A cysteine sits amid the helical residues that form the binding site on this target, a phage protein, with nonpolar side chains nearby and charged ones around them. The starting design, a 64-residue minibinder, meets the site with its first two helices.

Target: MVVKLTQKQADYLETFGNLEDEINKKRALCHITRFGYGYNWIGGDKCPSSAFECYEQLKMVEAVINGYEVIEPKFKFYNFSDSSGGTALYYAGQSKQLTKFEQDALEVKEGSEEYKALLALGFVEEEV

Starting design: MESKYRLLVEAIELAFEDPEEAAEFAGLVAKRLGAEEEMAEAILEHVGADPEEFEEAFEEVLNQ

Structure prediction before any mutation:
Amino acid sequence: MVVKLTQKQADYLETFGNLEDEINKKRALCHITRFGYGYNWIGGDKCPSSAFECYEQLKMVEAVINGYEVIEPKFKFYNFSDSSGGTALYYAGQSKQLTKFEQDALEVKEGSEEYKALLALGFVEEEV
Amino acid sequence: MESKYRLLVEAIELAFEDPEEAAEFAGLVAKRLGAEEEMAEAILEHVGADPEEFEEAFEEVLNQ
């Protein structure tokens, strides 16, 4: 089984260098284990803007131990109900329905025809 | 024993001051990896601050 990481999570692991090197691997494991969610040592923040969430700590350990694959970025798209910044409405799919519920938004692959079309129509992208 | 489990055990032991906390995390990792036996062997062979206490705590976690 191969762990699936976002590009952001993979980039975090790459900051440690080549993970086939034992020194780099141990450093990566130490940082993941000790901080639990990519906590920045220098910042001292309890919940920093991290490459992974606290609940993903075990997944990140597994990724270092067993290897991983990077999944393609996906985006949700929204626009406002009027020009004055009304309700944010998410694009929900080929029926062109809009939804106020982010959880119902269509996840669109970067570079797809829908991605390009939604940008051309003035939607605002939000990375998943 | 593969070196990756030795490195993992070393990292966990360094991350926790309390061997019981280290054992709890090691148990979670071992379960996630499906590597309980390999982790137990790595912990048994680990030379650290309190290896016997860590080993005993880990065995207790596995038997829960």
């Amino acid at each position: 089984m191969v762990v699936k990481l976002t590009q952001k999570q993979a980039d975090y692991l790459e900051t440690f260098g080549n993970l086939e090197d034992e020194i780099n691997k141990k450093r990566a494991l130490c940082h993941i284990t000790r901080f639990g969610y990519g906590y920045n040592w220098i910042g001292g923040d309890k919940c920093p803007s991290s490459a992974f969430e606290c609940y993903e700590q075990l997944k990140m350990v597994e990724a270092v131990i067993n290897g991983y694959e990077v999944i393609e970025p996906k985006f949700k798209f929204y626009n406002f109900s009027d020009s004055s910044g009304g309700t944010a409405l998410y694009y929900a799919g080929q029926s062109k329905q809009l939804t106020k519920f982010e959880q119902d938004a269509l996840e669109v692959k970067e570079g797809s025809e829908e991605y390009k079309a939604l940008l051309a129509l003035g939607f605002v992208e939000e990375e998943v | 024993m593969e070196s990756k489990y030795r490195l993992l055990v070393e990292a966990i032991e360094l991350a926790f001051e309390d061997p019981e906390e280290a054992a709890e995390f090691a148990g979670l990792v071992a379960k996630r990896l499906g590597a309980e036996e390999e982790m137990a062997e790595a912990i048994l062979e680990h030379v650290g601050a309190d290896p016997e206490e860590f080993e005993e705590a880990f065995e207790e976690v596995l038997n829960q």

Nothing here is measured at the bench; structures and outcomes alike are computed. Each candidate is made from, and compared with, the best design so far, called the reference.

## Candidate 1

Problem: Binder Lys4 rests on target Ile65 and hydrogen-bonds to Asn66, while binder Ala11 sits against target Leu29 and Cys30. What does K4L+A11V do?

Solution: It is predicted to bind far more weakly, with no reliable placement. Valine may crowd a snug spot, or the missing lysine may matter.

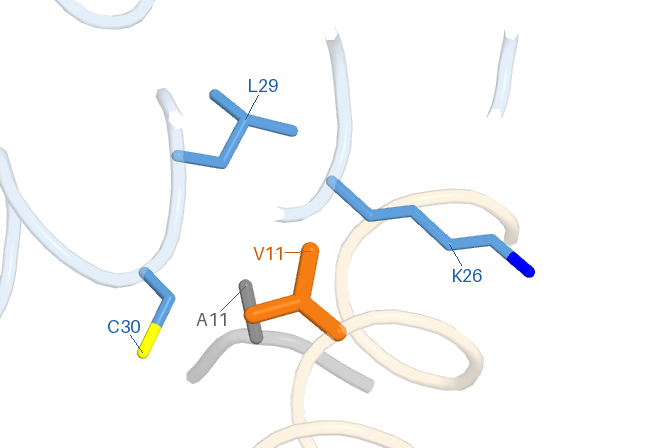
A11V near Lys26, Leu29 and Cys30, with the old side chain gray, the new one orange and target residues blue. Here and below, any dashes link polar atoms that lie close in one sampled model; the description keeps to bonds found in a majority of the models.

## Candidate 2

Problem: Binder Glu17, in a loop, has no lasting target contact, and binder Val29 touches target Val61. How does E17P+V29A fare?

Solution: It is predicted to bind more tightly and becomes the reference. Pro17 makes no steady contact either, and Ala29 only grazes target Leu58. Contacts do not explain the gain, though proline might stiffen the loop.

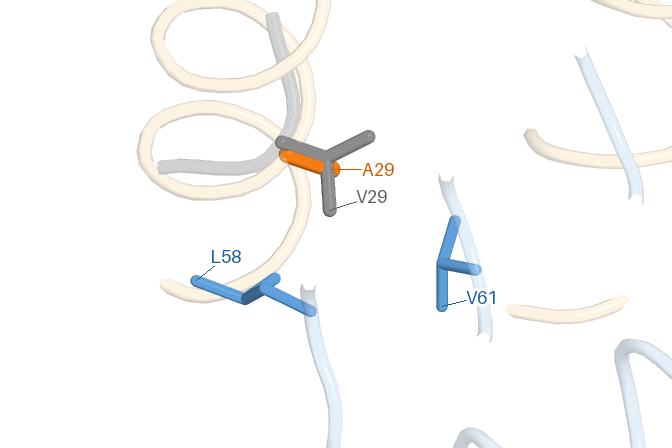
V29A near target Leu58 and Val61.

## Candidate 3

Problem: Binder Leu8 nestles against target Leu29, Val61 and Ile65, and binder Leu33 against target Glu62 and Ile65. What follows from L8Q+L33K?

Solution: A large predicted loss, and the model cannot settle on a pose. Polar side chains probably cover this greasy patch poorly.

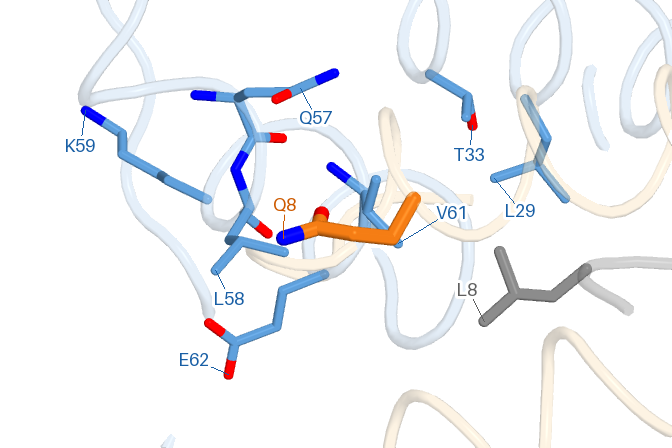
L8Q overlaid on the earlier pose, near target Leu29, Val61 and Glu62.

## Candidate 4

Problem: Binder Tyr5 brushes target Ile65, and binder Glu21 has no steady partner. Binder Phe25 lies on target Thr33, Gln57 and Leu58, and binder Leu33 on target Glu62 and Ile65. What about Y5H+E21F+F25I+L33E?

Solution: The candidate is far inferior by the score, and its placement is uncertain. Losing the ring and putting an acid near target Glu62 are both plausible causes.

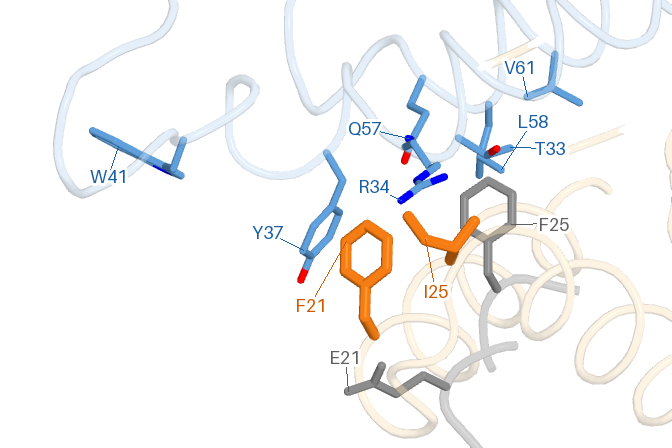
F25I and E21F near target Thr33, Tyr37, Gln57 and Leu58.

## Candidate 5

Problem: Binder Glu10 forms a salt bridge with target Lys26, while binder Glu24 has no regular contact. What comes of E10Q+E24M?

Solution: Predicted binding is essentially unchanged, so the reference stays. Gln10 still lies against that lysine and hydrogen-bonds to it, perhaps replacing the salt bridge adequately. Met24 finds no partner.

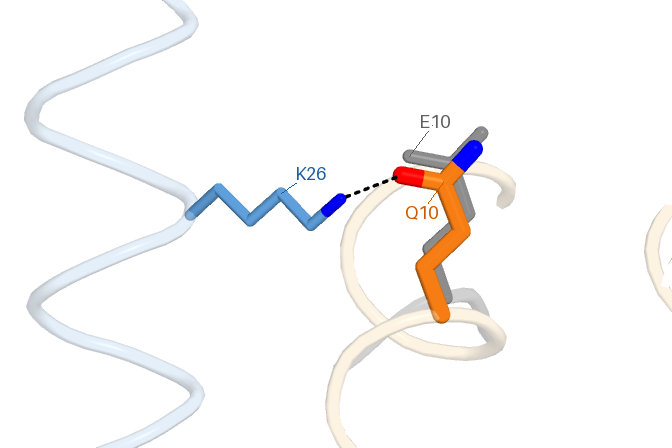
E10Q beside target Lys26.

## Candidate 6

Problem: Binder Phe25 spans target Thr33, Gln57 and Leu58. Binder Arg32 runs along target Leu58 and Lys59 and pairs with Glu62. How does F25L+R32N compare?

Solution: The predicted loss is large. Leu25 reaches only target Thr33. Asn32 touches target Leu58 and hydrogen-bonds to its backbone, but the salt bridge goes, as does binder Leu28's contact with Leu58. The shorter side chains seem to loosen helix 2's grip.

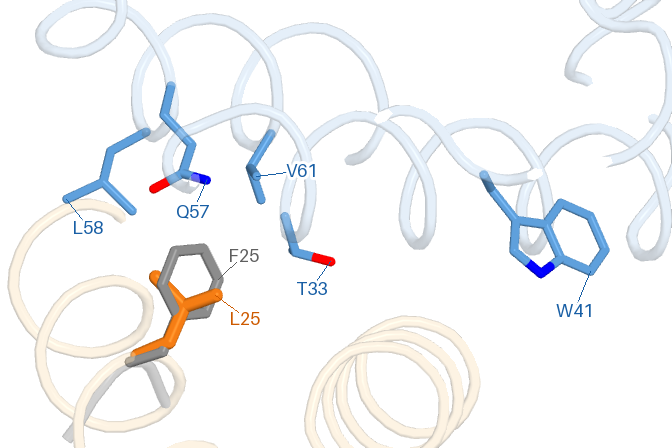
F25L near target Thr33, Gln57, Leu58 and Val61.

## Candidate 7

Problem: In the binder, Tyr5 grazes target Ile65, Arg6 pairs with target Glu22, Leu7 covers target Glu22, Lys25 and Lys26, and Leu14 skims target Lys26, Cys30 and Arg34. What does Y5I+R6N+L7M+L14E do?

Solution: It is predicted to bind more weakly. Met7 keeps leucine's contacts and Glu14 pairs with target Lys26, but Ile5 and Asn6 hold nothing. Binder Ser3 and Lys4 lose hydrogen bonds, Lys4 nears the like-charged target Lys25, and binder Leu8 leaves target Ile65. These losses probably outweigh the new salt bridge.

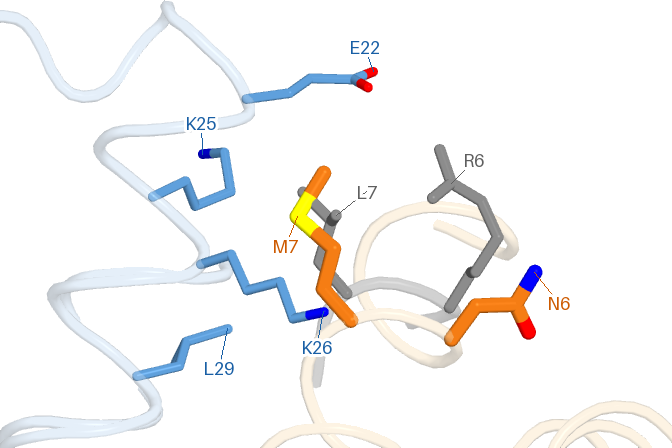
L7M and R6N near target Glu22, Lys25 and Lys26.

## Candidate 8

Problem: Binder Phe25 covers target Thr33, Gln57 and Leu58, and binder Arg32 contacts target Leu58, Lys59 and Glu62. Where does F25Q+R32N lead?

Solution: To a large predicted loss. The binder shifts, with Gln25 meeting target Gly36 and the backbone of Tyr37, and Asn32 touching only target Leu58. Binder Leu28 and Leu33 lose nonpolar contacts, which new ones from binder Tyr5 and Ile12 apparently cannot replace.

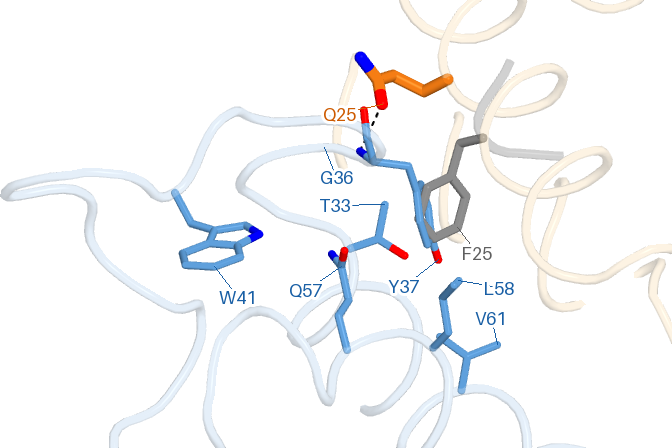
F25Q near target Thr33, Gly36, Tyr37 and Leu58.

## Candidate 9

Problem: Binder Ser3 hydrogen-bonds to target Glu22, and binder Leu7 lies across target Glu22, Lys25 and Lys26. Binder Ala40 and His46, in helix 3, have no steady target contact. What about S3R+L7I+A40R+H46V?

Solution: Superior by the score, this becomes the reference. Arg3 lies against target Glu22 and takes over the salt bridge from binder Arg6. Ile7 keeps leucine's partners, binder Phe25 adds target Val61, and Arg40 and Val46 stay uninvolved. Closer packing may help, but no single mutation can be credited.

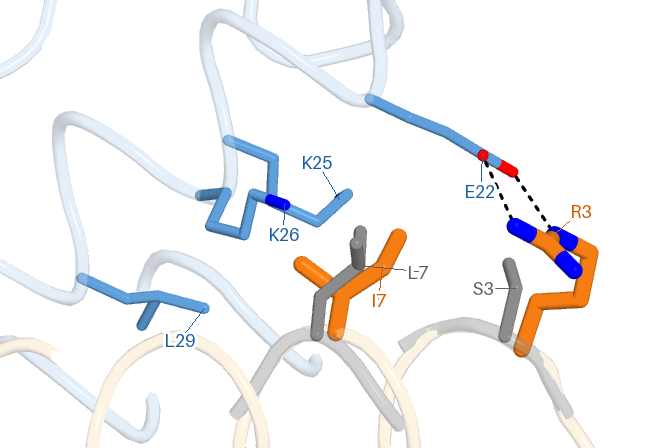
L7I and S3R near target Glu22, Lys25 and Lys26.

## Candidate 10

Problem: Neither Glu24 nor Ala49 of the binder touches the target consistently. What does E24R+A49P change?

Solution: The score stays about level, and the reference stands. Both positions remain out of steady contact, which likely explains their tolerance, although binder Lys4 gains a hydrogen bond to target Ile65's backbone.

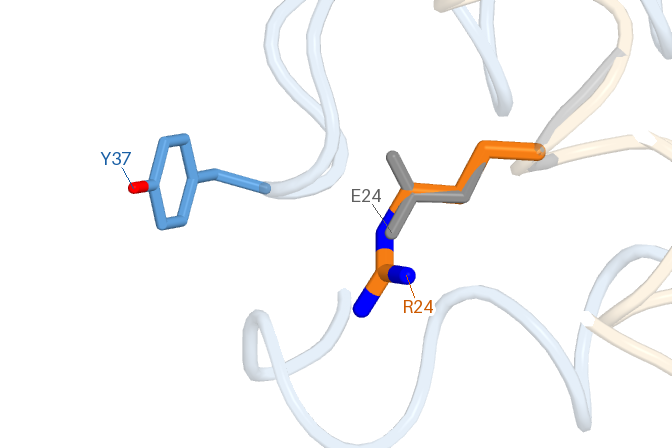
E24R with target Tyr37.

## Candidate 11

Problem: Binder Leu28 leans on target Leu58, and binder Glu55 has no lasting contact. How does L28M+E55L fare?

Solution: Neither gain nor loss is predicted, so it is not kept. Met28 seems to do leucine's job on target Leu58, and Leu55 stays uninvolved. Binder Lys4 again bonds to target Ile65's backbone.

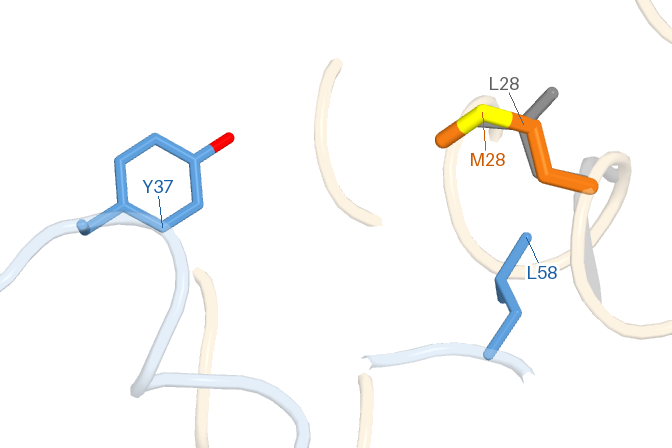
L28M near target Tyr37 and Leu58.

## Candidate 12

Problem: Binder Lys4 contacts target Ile65 and Asn66, and binder Ala15 sits against target Thr33 and Arg34. What follows from K4E+A15Y?

Solution: Much weaker binding is predicted. Glu4 trades its contacts for a salt bridge with target Lys25, while Tyr15 meets target Cys30, Arg34 and Trp41. The bulky ring may hinder close approach, or the lysine's contacts may be missed.

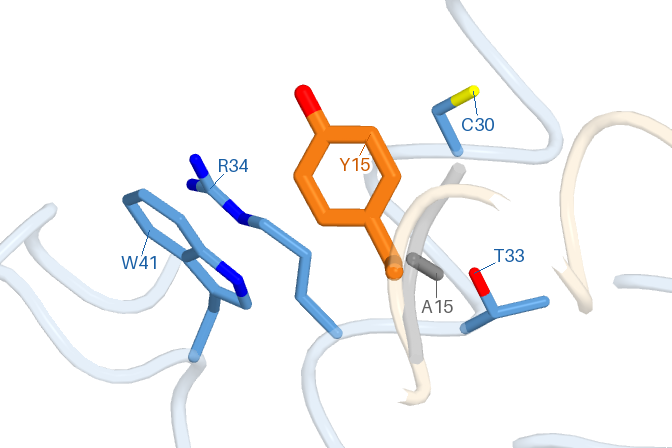
A15Y near target Cys30, Thr33, Arg34 and Trp41.

## Candidate 13

Problem: Binder Ile7 covers target Glu22, Lys25 and Lys26, and binder Glu10 pairs with that last lysine. What does I7N+E10W do?

Solution: It is inferior by the score. Asn7 touches only target Lys26, and Trp10 lies on target Lys26 and Cys30 with no salt bridge. Binder Tyr5 and Ala11 gain contacts, but Lys4, Leu8 and Phe16 each lose one, suggesting that helix 1 sits less well.

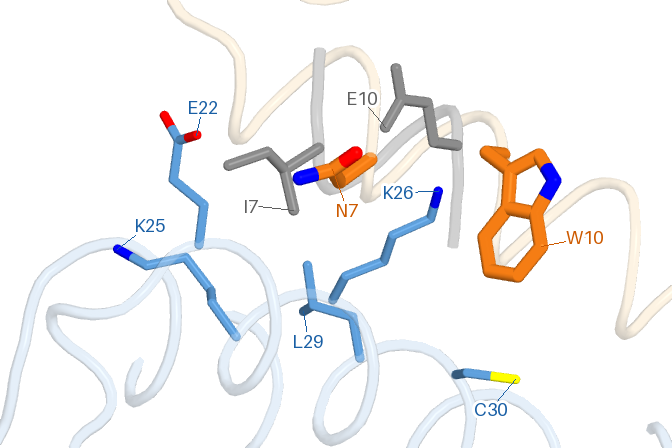
I7N and E10W near target Glu22, Lys25, Lys26 and Cys30.

## Candidate 14

Problem: Binder Ala15 meets target Thr33 and Arg34, and binder Phe25 meets target Thr33, Gln57, Leu58 and Val61. How does A15D+F25Q compare?

Solution: It is predicted to bind far more weakly, and no dependable pose emerges. Despite target Arg34 nearby, burying two polar groups is probably costly.

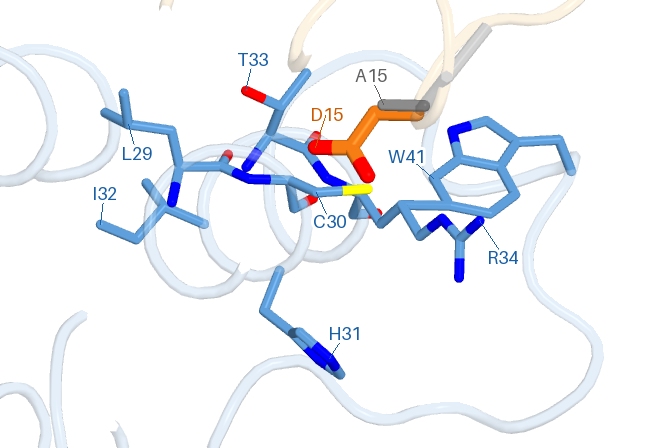
A15D overlaid on the earlier pose, near target Cys30, Thr33 and Arg34.

## Candidate 15

Problem: In the binder, Arg3 pairs with target Glu22, Tyr5 brushes target Ile65, Leu14 skims target Lys26, Cys30 and Arg34, and Phe16 touches target Thr33. What comes of R3F+Y5L+L14I+F16L?

Solution: Predicted binding holds steady, and the reference remains. Phe3 rests on target Glu22, Ile14 on target Cys30, and Leu16 on target Thr33, Tyr37 and Tyr39, while Leu5 has no partner. Added packing may offset the lost salt bridge.

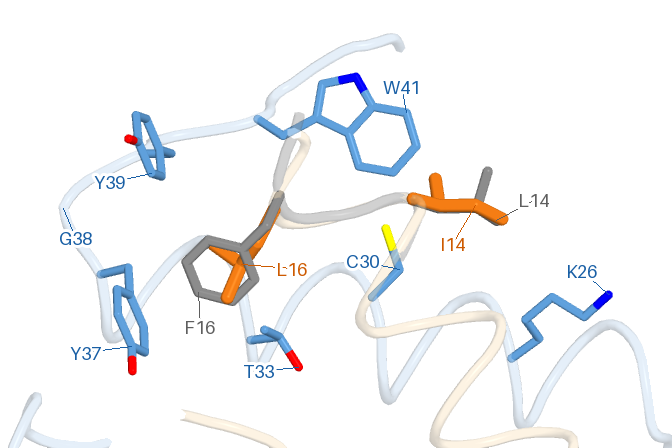
F16L and L14I near target Cys30, Thr33, Tyr37 and Tyr39.

## Candidate 16

Problem: Binder Phe16 and Phe25 both touch target Thr33, with Phe25 also reaching target Gln57, Leu58 and Val61. What about F16V+F25H?

Solution: The predicted loss is large. The pose moves, Val16 loses contact, His25 only grazes target Thr33, and binder Leu28 leaves target Leu58. Smaller side chains likely leave this surface poorly covered.

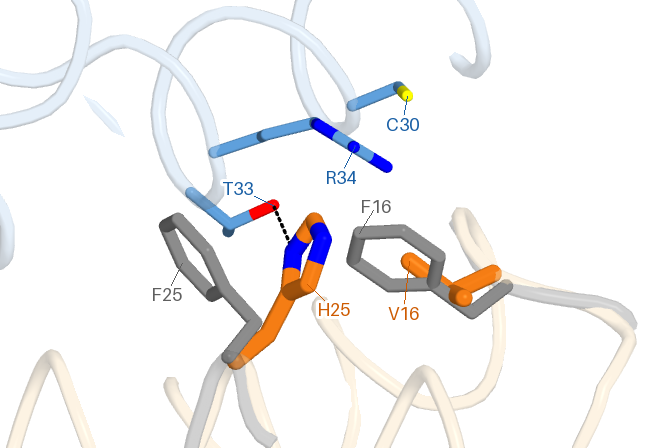
F25H and F16V near target Cys30, Thr33 and Arg34, with the old binder overlaid on the new pose.

## Candidate 17

Problem: Binder Glu10 pairs with target Lys26, binder Ala11 and Ala15 face target Leu29, Cys30, Thr33 and Arg34, and binder Phe25 spans target Thr33, Gln57, Leu58 and Val61. What does E10Q+A11Y+A15M+F25L do?

Solution: It is far inferior by the score, with no trustworthy pose. Gln10 was tolerated earlier, so suspicion falls on the enlarged alanines and the missing phenylalanine.

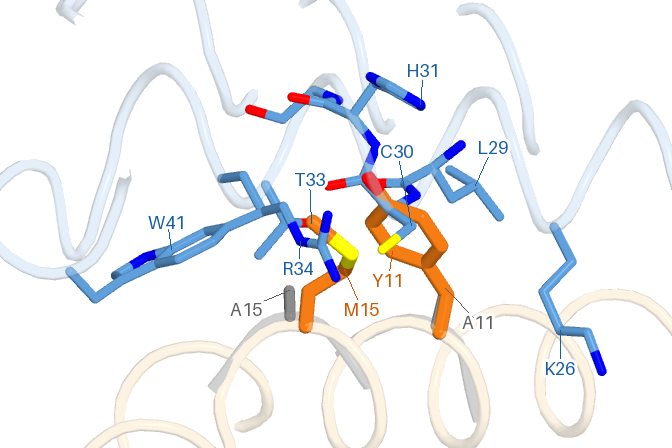
A11Y and A15M overlaid on the earlier pose, near target Leu29, Cys30, Thr33 and Arg34.

## What the target wants

The best design is candidate 9, which carries S3R+L7I+E17P+V29A+A40R+H46V. It is predicted to bind more tightly than the start, through a confidently modelled interface.

Final design: MERKYRILVEAIELAFPDPEEAAEFAGLAAKRLGAEEEMREAILEVVGADPEEFEEAFEEVLNQ

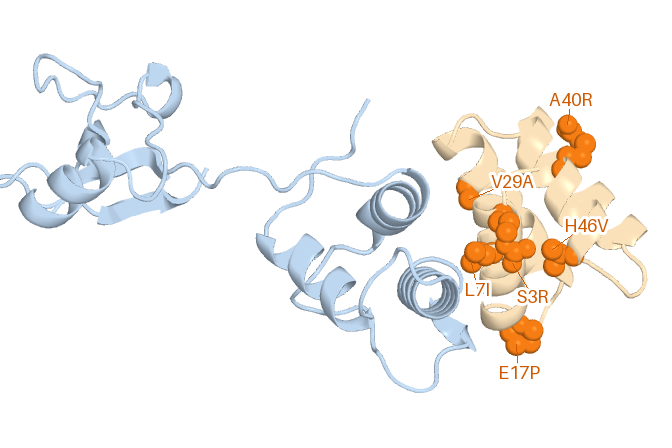
The final complex, target pale blue and binder pale orange, with side chains that differ from the start as orange spheres.

Mutations always came in groups, so these preferences are inferred. The predictions favor a nonpolar core: binder Leu8 and Leu33 over the target's Leu29, Val61 and Ile65 patch, leucine or methionine at binder position 28, and Phe25 reaching from target Thr33 to Val61. Every candidate replacing that phenylalanine shows a large predicted loss. They also favor small alanines at binder positions 11 and 15, around target Cys30, and sizeable nonpolar side chains at 7 and 16.

At the rim, they favor binder Lys4 by target Ile65 and Asn66, Arg32 by target Glu62, and glutamate or glutamine at binder position 10 by target Lys26. Arginine at binder position 3 suits target Glu22, though its charge appears dispensable. The changes to avoid, by these predictions, are polar groups in the core, added bulk at the two alanines, and trading broad packing for an isolated salt bridge.